Antibody Fv variants against a flavin reductase from Actinomycetota

Target flavin reductase: MIEHGPVLPVWLCAGCAAPWPCATRRHELLQEYVASPIALALYMGSYYVSASQDMSWAPAGTLHRRFLGWLR

Starting Fv, numbered sequentially along each chain: VH: QVQLVQSGAEVKKPGASVKVSCKASGYISIFTLFNWMRQAPGQGLEWMGWILRYNLKPTYADKFQGRVTFTLDTSISTAYMELSRLRSDDTAVYYCARLDLASVTAAFDYWGQGTLVTVSS VL: DVVMTQSPLSLPVTLGQPASISCRSSQSFLEEYGFDFLHWYLQKPGQSPQLLIYLVSKRASGVPDRFSGSGSGTDFTLKISRVEAEDVGVYYCMQRPGSLYTFGQGTKLEIK

Predicted complex (target, then binder):
Amino acid sequence: MIEHGPVLPVWLCAGCAAPWPCATRRHELLQEYVASPIALALYMGSYYVSASQDMSWAPAGTLHRRFLGWLR
Amino acid sequence: QVQLVQSGAEVKKPGASVKVSCKASGYISIFTLFNWMRQAPGQGLEWMGWILRYNLKPTYADKFQGRVTFTLDTSISTAYMELSRLRSDDTAVYYCARLDLASVTAAFDYWGQGTLVTVSS
Amino acid sequence: DVVMTQSPLSLPVTLGQPASISCRSSQSFLEEYGFDFLHWYLQKPGQSPQLLIYLVSKRASGVPDRFSGSGSGTDFTLKISRVEAEDVGVYYCMQRPGSLYTFGQGTKLEIK
Repeated sequence: MIEHGPVLPVWLCAGCAAPWPCATRRHELLQEYVASPIALALYMGSYYVSASQDMSWAPAGTLHRRFLGWLR
Repeated sequence: QVQLVQSGAEVKKPGASVKVSCKASGYISIFTLFNWMRQAPGQGLEWMGWILRYNLKPTYADKFQGRVTFTLDTSISTAYMELSRLRSDDTAVYYCARLDLASVTAAFDYWGQGTLVTVSS
Repeated sequence: DVVMTQSPLSLPVTLGQPASISCRSSQSFLEEYGFDFLHWYLQKPGQSPQLLIYLVSKRASGVPDRFSGSGSGTDFTLKISRVEAEDVGVYYCMQRPGSLYTFGQGTKLEIK
């Protein structure tokens, strides 16, 4: 079973090696949370905080866009 | 400490196939990509694709799709690259390199010594 | 497709002098990925390539501090503060758009 979860500490996708959240995972999450966009924002917000700690050398604004900027 | 050792030089005729091996020693995590590059004489590096140890799924650069096959034998930590329907412009040194998704580098941090493949009639 | 363009392609340098190599990407992935997956490799004569700089500016293990990398978005630079004889070879930048990788054409550094 292929899982599109993050591999730390650079947060690459375990299934496709793209930066996480990859296109596949974004699609899965949007479908899973179609009725609860606020819940998706909270879910992704917790990952954004964790990723900011792992990638503290990365610009915070660009990490914010990567983790949260694709949400509606 | 990781070391990648490739199979020896090959001489092939046009239309044939070649299979190059890349044996890894040392720690190889389940999140390791075995990448393949080539370098024609006097030319730059060209990425051909990778195979991911975790799911054994290859990804191929568009240029090589349909002509190249990557496999991995996890029991002996050996990746294979097979290139078919060889042409004279496939003459190059072929390299394997590792990228571990769990590594801080996110880059090709260990390379094989290279395998010269010569395609001539 | 992403194209990585290096400049110059040939770089003769006097020993002890600085050197600078430019790498330009045809598109930026900074907004989508949160940072630049831009790496530099050195291929010394007769050798396999070796990782020199990763993630724009981080030196690989054993790389002297005279090597530095900088840039963001589409424009990246590798600098050598004082060129030594062992620095001769071909320098490649590489970026990873998505799950793919693309090398620059290479820059051949020579001692003049």

All structures and binding effects described here are computed predictions, not measurements.

1. The first design carries VL G34→R, replacing a CDR-L1 glycine whose backbone hydrogen-bonds to target T62. Predicted binding is far weaker, and the starting Fv remains the working design. The variant cannot be placed reliably on the target, but the loop may need glycine's small size or backbone freedom here.

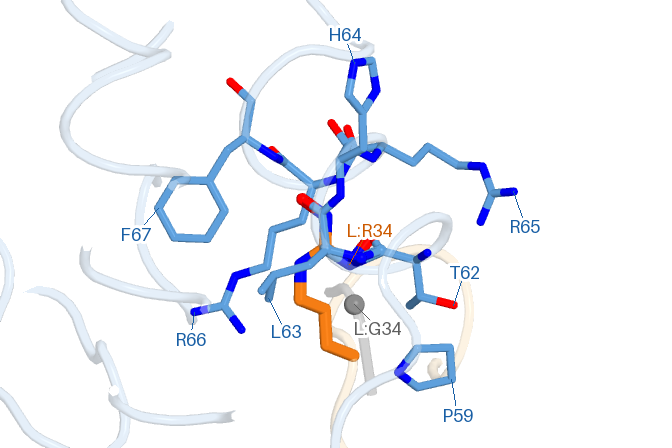
VL G34→R near target T62, R65 and R66, with the old residue in gray, the new one in orange and the target in blue. Each close-up shows one of several predicted models, with close polar atoms joined by dashes; only those that persist from model to model count as bonds in the text.

2. VH A102→L enlarges a CDR-H3 alanine that grazes target V7, L8 and P9. The design ranks far worse and is set aside. No dependable model of the complex emerges, though one possibility is that leucine fits poorly against this stretch of target loop.

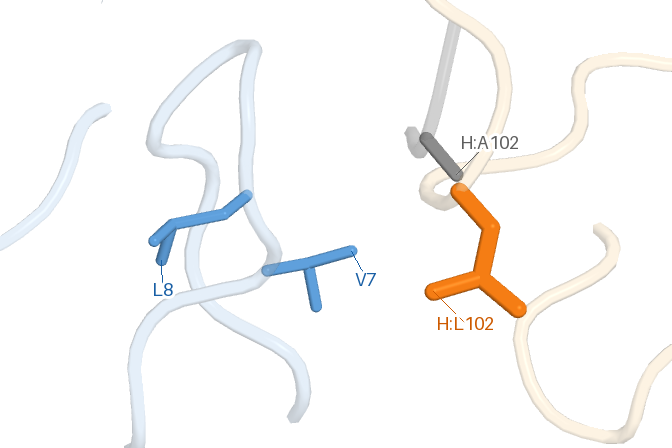
VH A102→L beside target V7 and L8.

3. In VH F31→L + VH S103→A + VL K58→V, the original phenylalanine rests on target V7 and A14, the serine brushes target P9 and V10, and the lysine lies against target W57. The predicted effect is strongly negative, so none is kept. With three edits and an uncertain binding geometry, the cause cannot be assigned.

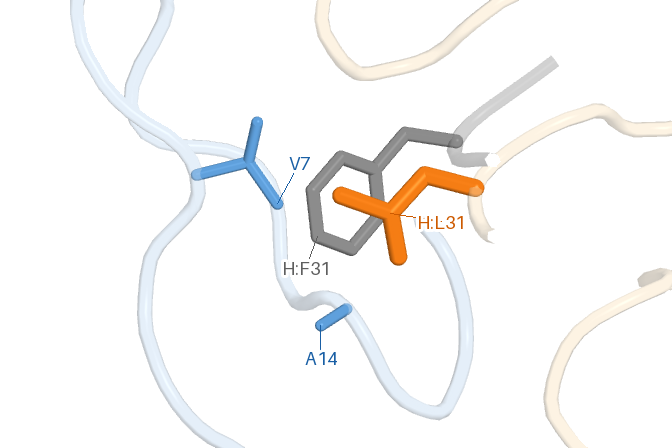
VH F31→L with target V7 and A14.

4. VH F31→I + VH A102→F + VL K58→W changes the ring on target V7 and A14, the alanine near target V7 to P9, and the lysine on target W57. This design underperforms badly in silico and is dropped. It yields no trustworthy structure. Added bulk at VH 102 is a suspect, as in design 2, but either other edit could contribute.

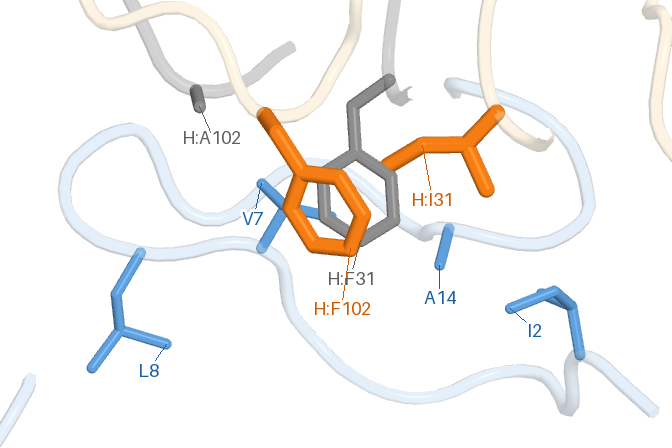
VH F31→I + VH A102→F near target I2, V7, L8 and A14.

5. Next comes VH F31→Y + VL F35→G + VL G98→Y. VH F31 contacts target V7 and A14, VL F35 covers target V10, M55, W57 and A58, and VL G98 skims target A17 to P19. Predicted affinity is higher, and this becomes the working design. VH Y31 keeps the same partners, VL G35 makes only light contact, and VL Y98 finds no stable partner. Elsewhere, VL L30 gains target P59, VL F37 trades target P19 for W57, and VH Y54 reaches target A14, while VH L33 and VH W50 lose some packing. Removing the VL 35 ring may let its neighbors settle differently, although no edit is tested alone.

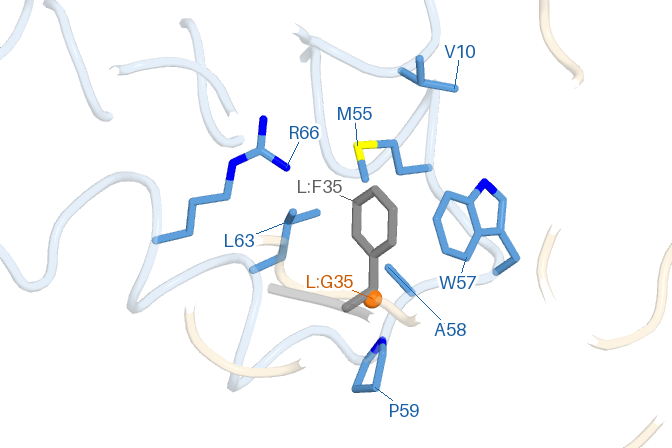
VL F35→G facing target V10, M55, W57 and A58.

6. VL G35→Y + VL D36→V + VL S99→W replaces three lightly engaged residues: the glycine near target W57 to P59 and T62, the aspartate near target W57, and the serine near target C16. The result ranks far below the working design and is discarded. The tryptophan meets target A18, but the other new residues make no lasting contact. VL L30 loses target P59 and T62, and VL G34 loses its hydrogen bond, suggesting that CDR-L1 is dislodged.

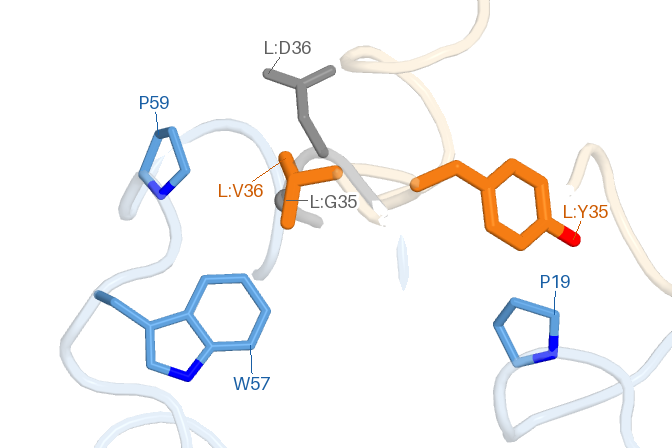
VL G35→Y + VL D36→V near target P19, W57 and P59, with the old binder overlaid on the new pose.

7. VH Y31→F + VH V104→I + VL G35→Y alters the tyrosine on target V7 and A14, the valine on target P9, and the glycine beside target W57. Predicted affinity is much lower, and the working design stands. Both VH positions keep their partners. VL Y35 hydrogen-bonds to the target V10 backbone and lies against target M55, W57 and A58, but VL L30 loses target T62 and VL F37 loses target W57. Together with designs 5 and 6, this suggests that a ring at VL 35 interferes with its neighbors.

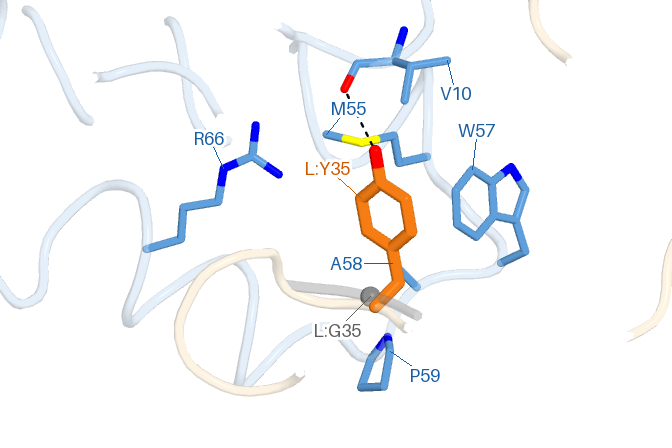
VL G35→Y among target V10, M55, W57 and A58.

8. In VH L101→I + VL G34→V + VL Y98→K, the leucine sits on target V7, L12 and A17, the glycine bonds to target T62, and the tyrosine has no regular partner. The predicted effect is large and negative, so the edits are left behind. Isoleucine retains the leucine's contacts, and lysine stays unengaged. Valine presses on target W57 and T62 without the backbone hydrogen bond, and the salt bridge from VL E31 to target R65 is among the other losses. As in design 1, replacing the glycine may distort CDR-L1.

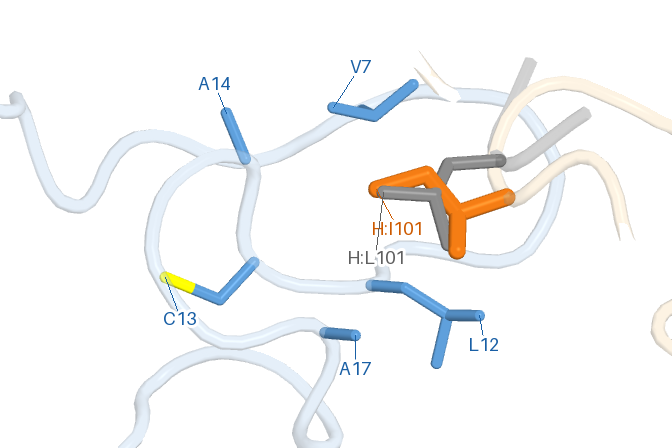
VH L101→I against target V7, L12 and A17.

9. VH L52→N puts an amide in place of a CDR-H2 leucine that leans on target G15. Predicted binding is stronger, and the edit joins the working design. Asparagine hydrogen-bonds to the backbone of target A14 and G15, while VH W50 regains target C16 and VH L101 adds target A14. These small target residues leave their backbone accessible, which probably suits a short polar side chain better than a hydrocarbon.

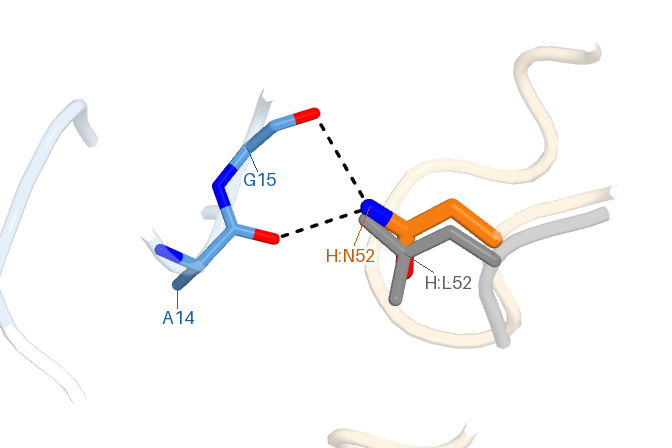
VH L52→N beside target A14 and G15.

10. The next design is VH Y54→I + VH L101→Y + VL F37→R. The old tyrosine touches target M1 and A14 and bonds to the target I2 backbone, the leucine contacts target V7, L12, A14 and A17, and the phenylalanine spans target V10, L12, M55 and W57. It ranks far worse and is not retained. No reliable arrangement is found, so crowding at VH 101 and a charge against a nonpolar patch at VL 37 are only plausible explanations.

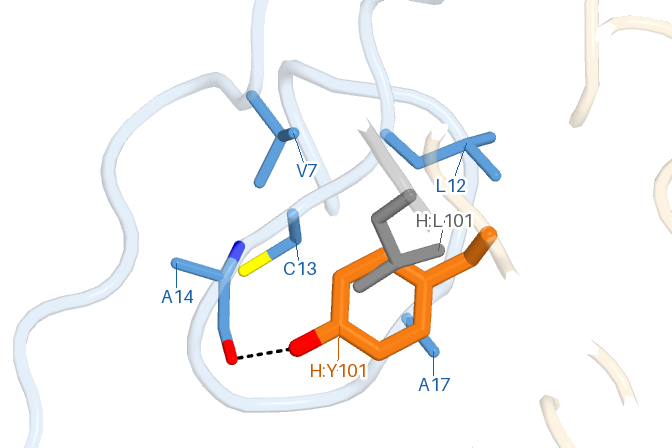
VH L101→Y near target V7, L12, A14 and A17.

11. VH V104→P + VL R96→M + VL Y98→G replaces a valine on target P9, an arginine bonded to the target A17 backbone, and a tyrosine now grazing target A17 to P19. It outperforms the working design in silico and takes its place. Proline keeps target P9, methionine only brushes target L12, and the restored glycine skims target A17. The contacts do not explain the gain, since a hydrogen bond is lost. Proline may stiffen CDR-H3, but its contribution is not isolated.

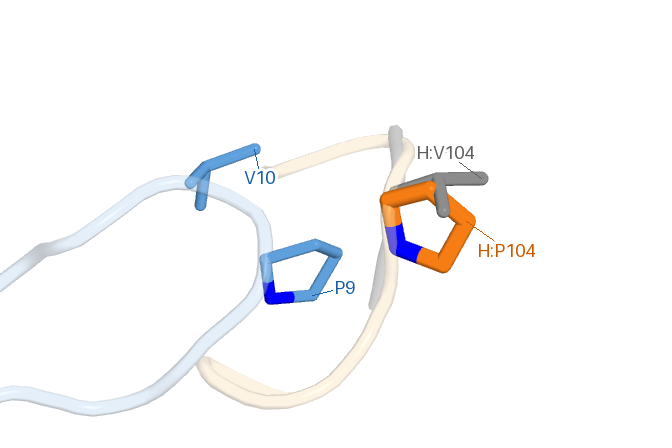
VH V104→P next to target P9 and V10.

12. VH W50→Y + VH N52→Y + VL Y33→F changes the tryptophan on target C16, the asparagine bonded to target A14 and G15, and the tyrosine that contacts target L12 and P19 and bonds through its backbone to target R66. Predicted binding is much weaker, and nothing carries forward. VH Y50 makes only glancing contact, VH Y52 holds target A14 but not G15, and VL F33 loses target L12. VH Y54 also loses target I2, E3 and A14, perhaps because the new ring at VH 52 displaces it.

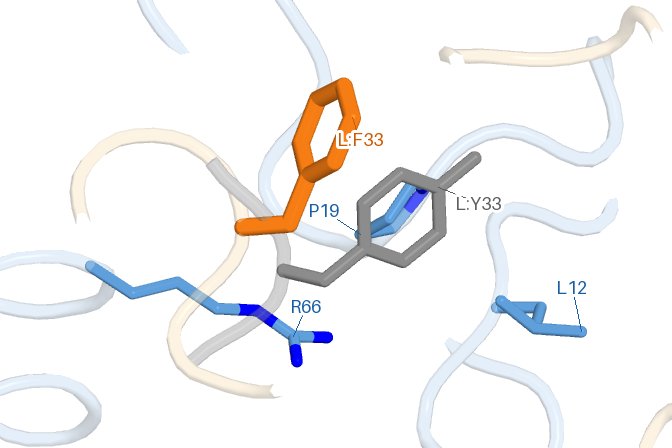
VL Y33→F with target L12, P19 and R66.

13. In VH N52→R + VH Y54→F + VL F37→Y, the asparagine bonds to target A14 and G15, the tyrosine engages target M1 to E3 and A14, and the phenylalanine covers target V10, L12, M55 and W57. The design underperforms by a wide margin in silico and is dropped. VL Y37 gains hydrogen bonds to target R66 and the target V10 backbone. However, VH R52 holds only target G15, VH F54 keeps only target M1, and VH N55 loses its bond to target G15. The CDR-H2 losses may outweigh the new bonds.

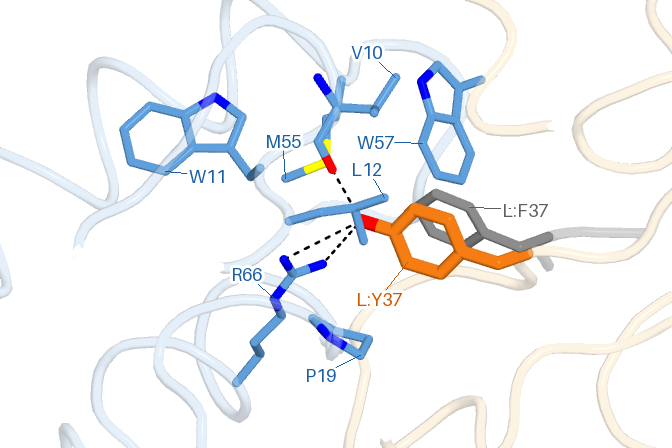
VL F37→Y among target V10, L12, P19, W57 and R66.

14. VH A102→F, now on its own, replaces the alanine lying lightly against target V7, L8 and P9. Predicted affinity is lower, so alanine stays. The ring settles on target V7, a contact that does not itself explain the decline. Since leucine is also unfavorable in an earlier background, this position probably prefers a small residue.

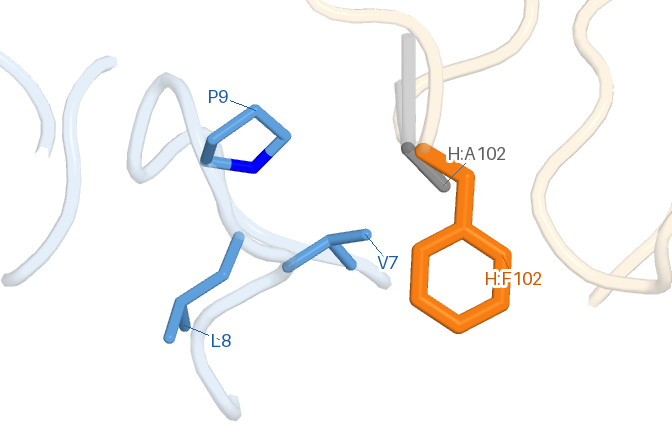
VH A102→F beside target V7, L8 and P9.

15. VH N52→M + VL L30→T + VL L55→V exchanges the asparagine bonded to target A14 and G15, the leucine on target P59 and T62, and the leucine on target W57. The predicted effect is strongly negative, leaving the working design unchanged. Methionine lies along target A14 to A17 without hydrogen bonds, threonine scarcely reaches target T62, and valine keeps target W57. VH Y54 also loses its bond to target I2. Lost polar pairing and thinner CDR-L1 packing could both matter.

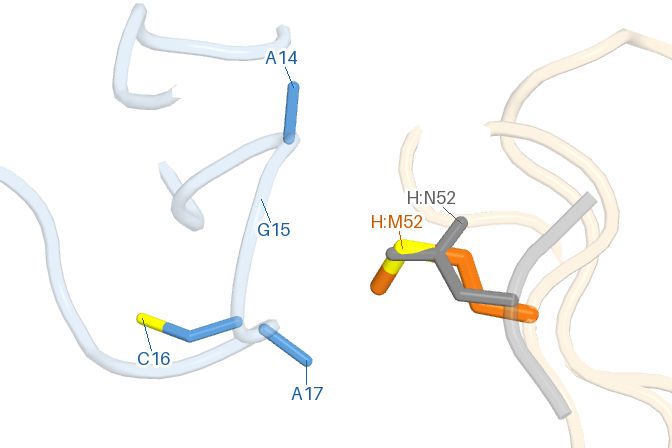
VH N52→M along target A14, G15, C16 and A17.

16. VH A102→R + VL L30→F + VL F37→S alters the alanine near target V7 to P9, the leucine on target P59 and T62, and the ring over target V10, L12, M55 and W57. This combination ranks far worse and is set aside. Arginine meets target V7, the new phenylalanine keeps only target P59, and serine has no persistent contact. VL G34 and VL L55 also lose their partners. Uncovering the hydrophobic patch is a likely cost, though the edits cannot be separated.

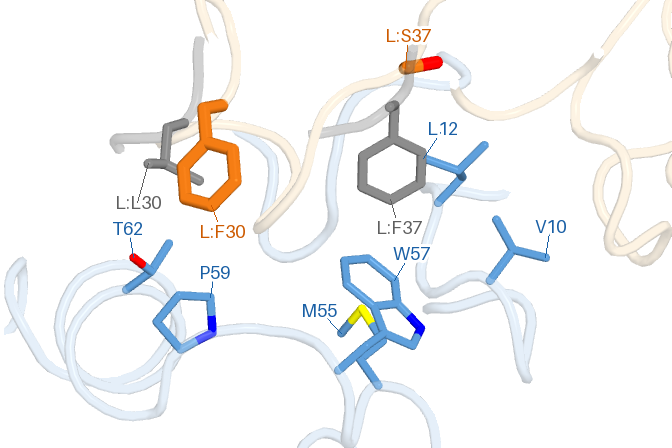
VL F37→S + VL L30→F near target V10, L12, W57, P59 and T62.

17. VH K57→A removes a CDR-H2 lysine that forms a salt bridge with target E3. Predicted binding is essentially unchanged, and the working design keeps its lysine. Alanine makes no sustained contact, and VH N55 also loses its hydrogen bond to target E3. These interactions seem to add little, perhaps because water competes well for the glutamate.

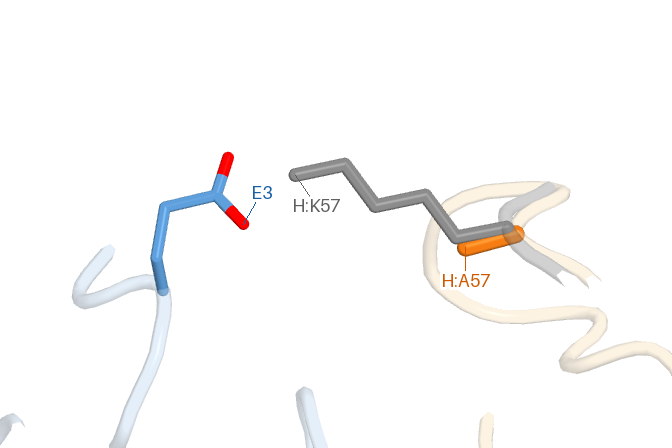
VH K57→A opposite target E3.

18. In VH Y54→S + VH N55→F + VL Y33→I, the VH tyrosine engages target M1 to E3 and A14, the asparagine bonds to target E3 and G15, and the VL tyrosine contacts target L12, P19 and R66. Predicted affinity is lower, and the edits are not kept. Serine only grazes target M1, while phenylalanine spreads over target M1, E3, A14 and G15. Isoleucine retains target P19 and the backbone bond to target R66. The new ring may partly replace the lost packing, but it cannot supply the side-chain hydrogen bonds.

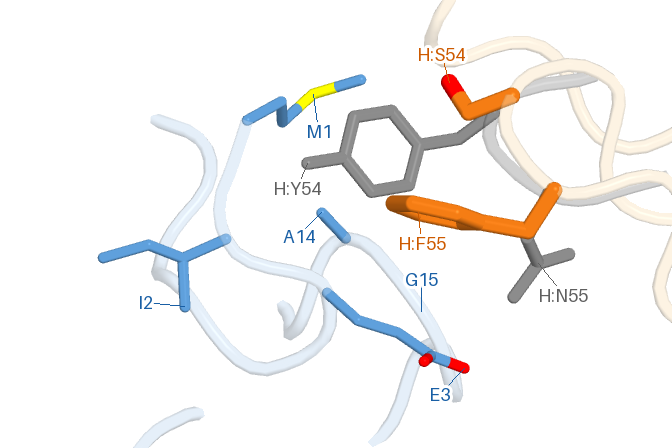
VH N55→F + VH Y54→S near target M1, I2, E3, A14 and G15.

Design 11 is the best overall, ranking far above the start with a confidently predicted interface. It differs from the start by VH F31→Y + VH L52→N + VH V104→P + VL F35→G + VL R96→M.

Final Fv: VH: QVQLVQSGAEVKKPGASVKVSCKASGYISIYTLFNWMRQAPGQGLEWMGWINRYNLKPTYADKFQGRVTFTLDTSISTAYMELSRLRSDDTAVYYCARLDLASPTAAFDYWGQGTLVTVSS VL: DVVMTQSPLSLPVTLGQPASISCRSSQSFLEEYGGDFLHWYLQKPGQSPQLLIYLVSKRASGVPDRFSGSGSGTDFTLKISRVEAEDVGVYYCMQMPGSLYTFGQGTKLEIK

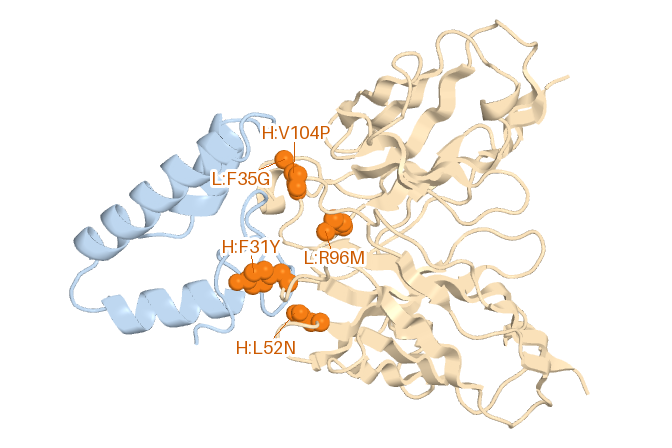
The final complex, with the target in pale blue, the binder in pale orange and side chains that differ from the start as orange spheres.

Against this target, the predictions favor a binder that combines backbone hydrogen bonds with hydrophobic packing. The clearest preference is for a short polar side chain, asparagine, at VH 52, facing the backbone of target A14 and G15. VH Y54 and VH N55 extend that network to target I2 and G15, whereas the VH K57 salt bridge appears dispensable.

The modelled packing rests on an aliphatic VH L101 against target V7, L12, A14 and A17, and a nonpolar aromatic VL F37 over target V10, L12, M55 and W57. VH Y31, VH W50, VH P104, VL L30 and VL Y33 surround them, although the evidence for all these packing positions comes from combined edits.

The predictions also favor keeping some positions small: glycine at VL 34 beside target T62, alanine at VH 102 and, less certainly, glycine at VL 35. They disfavor added bulk at these sites, as well as combinations that put a polar residue at VL 37 or gain local contacts at the expense of neighboring backbone hydrogen bonds.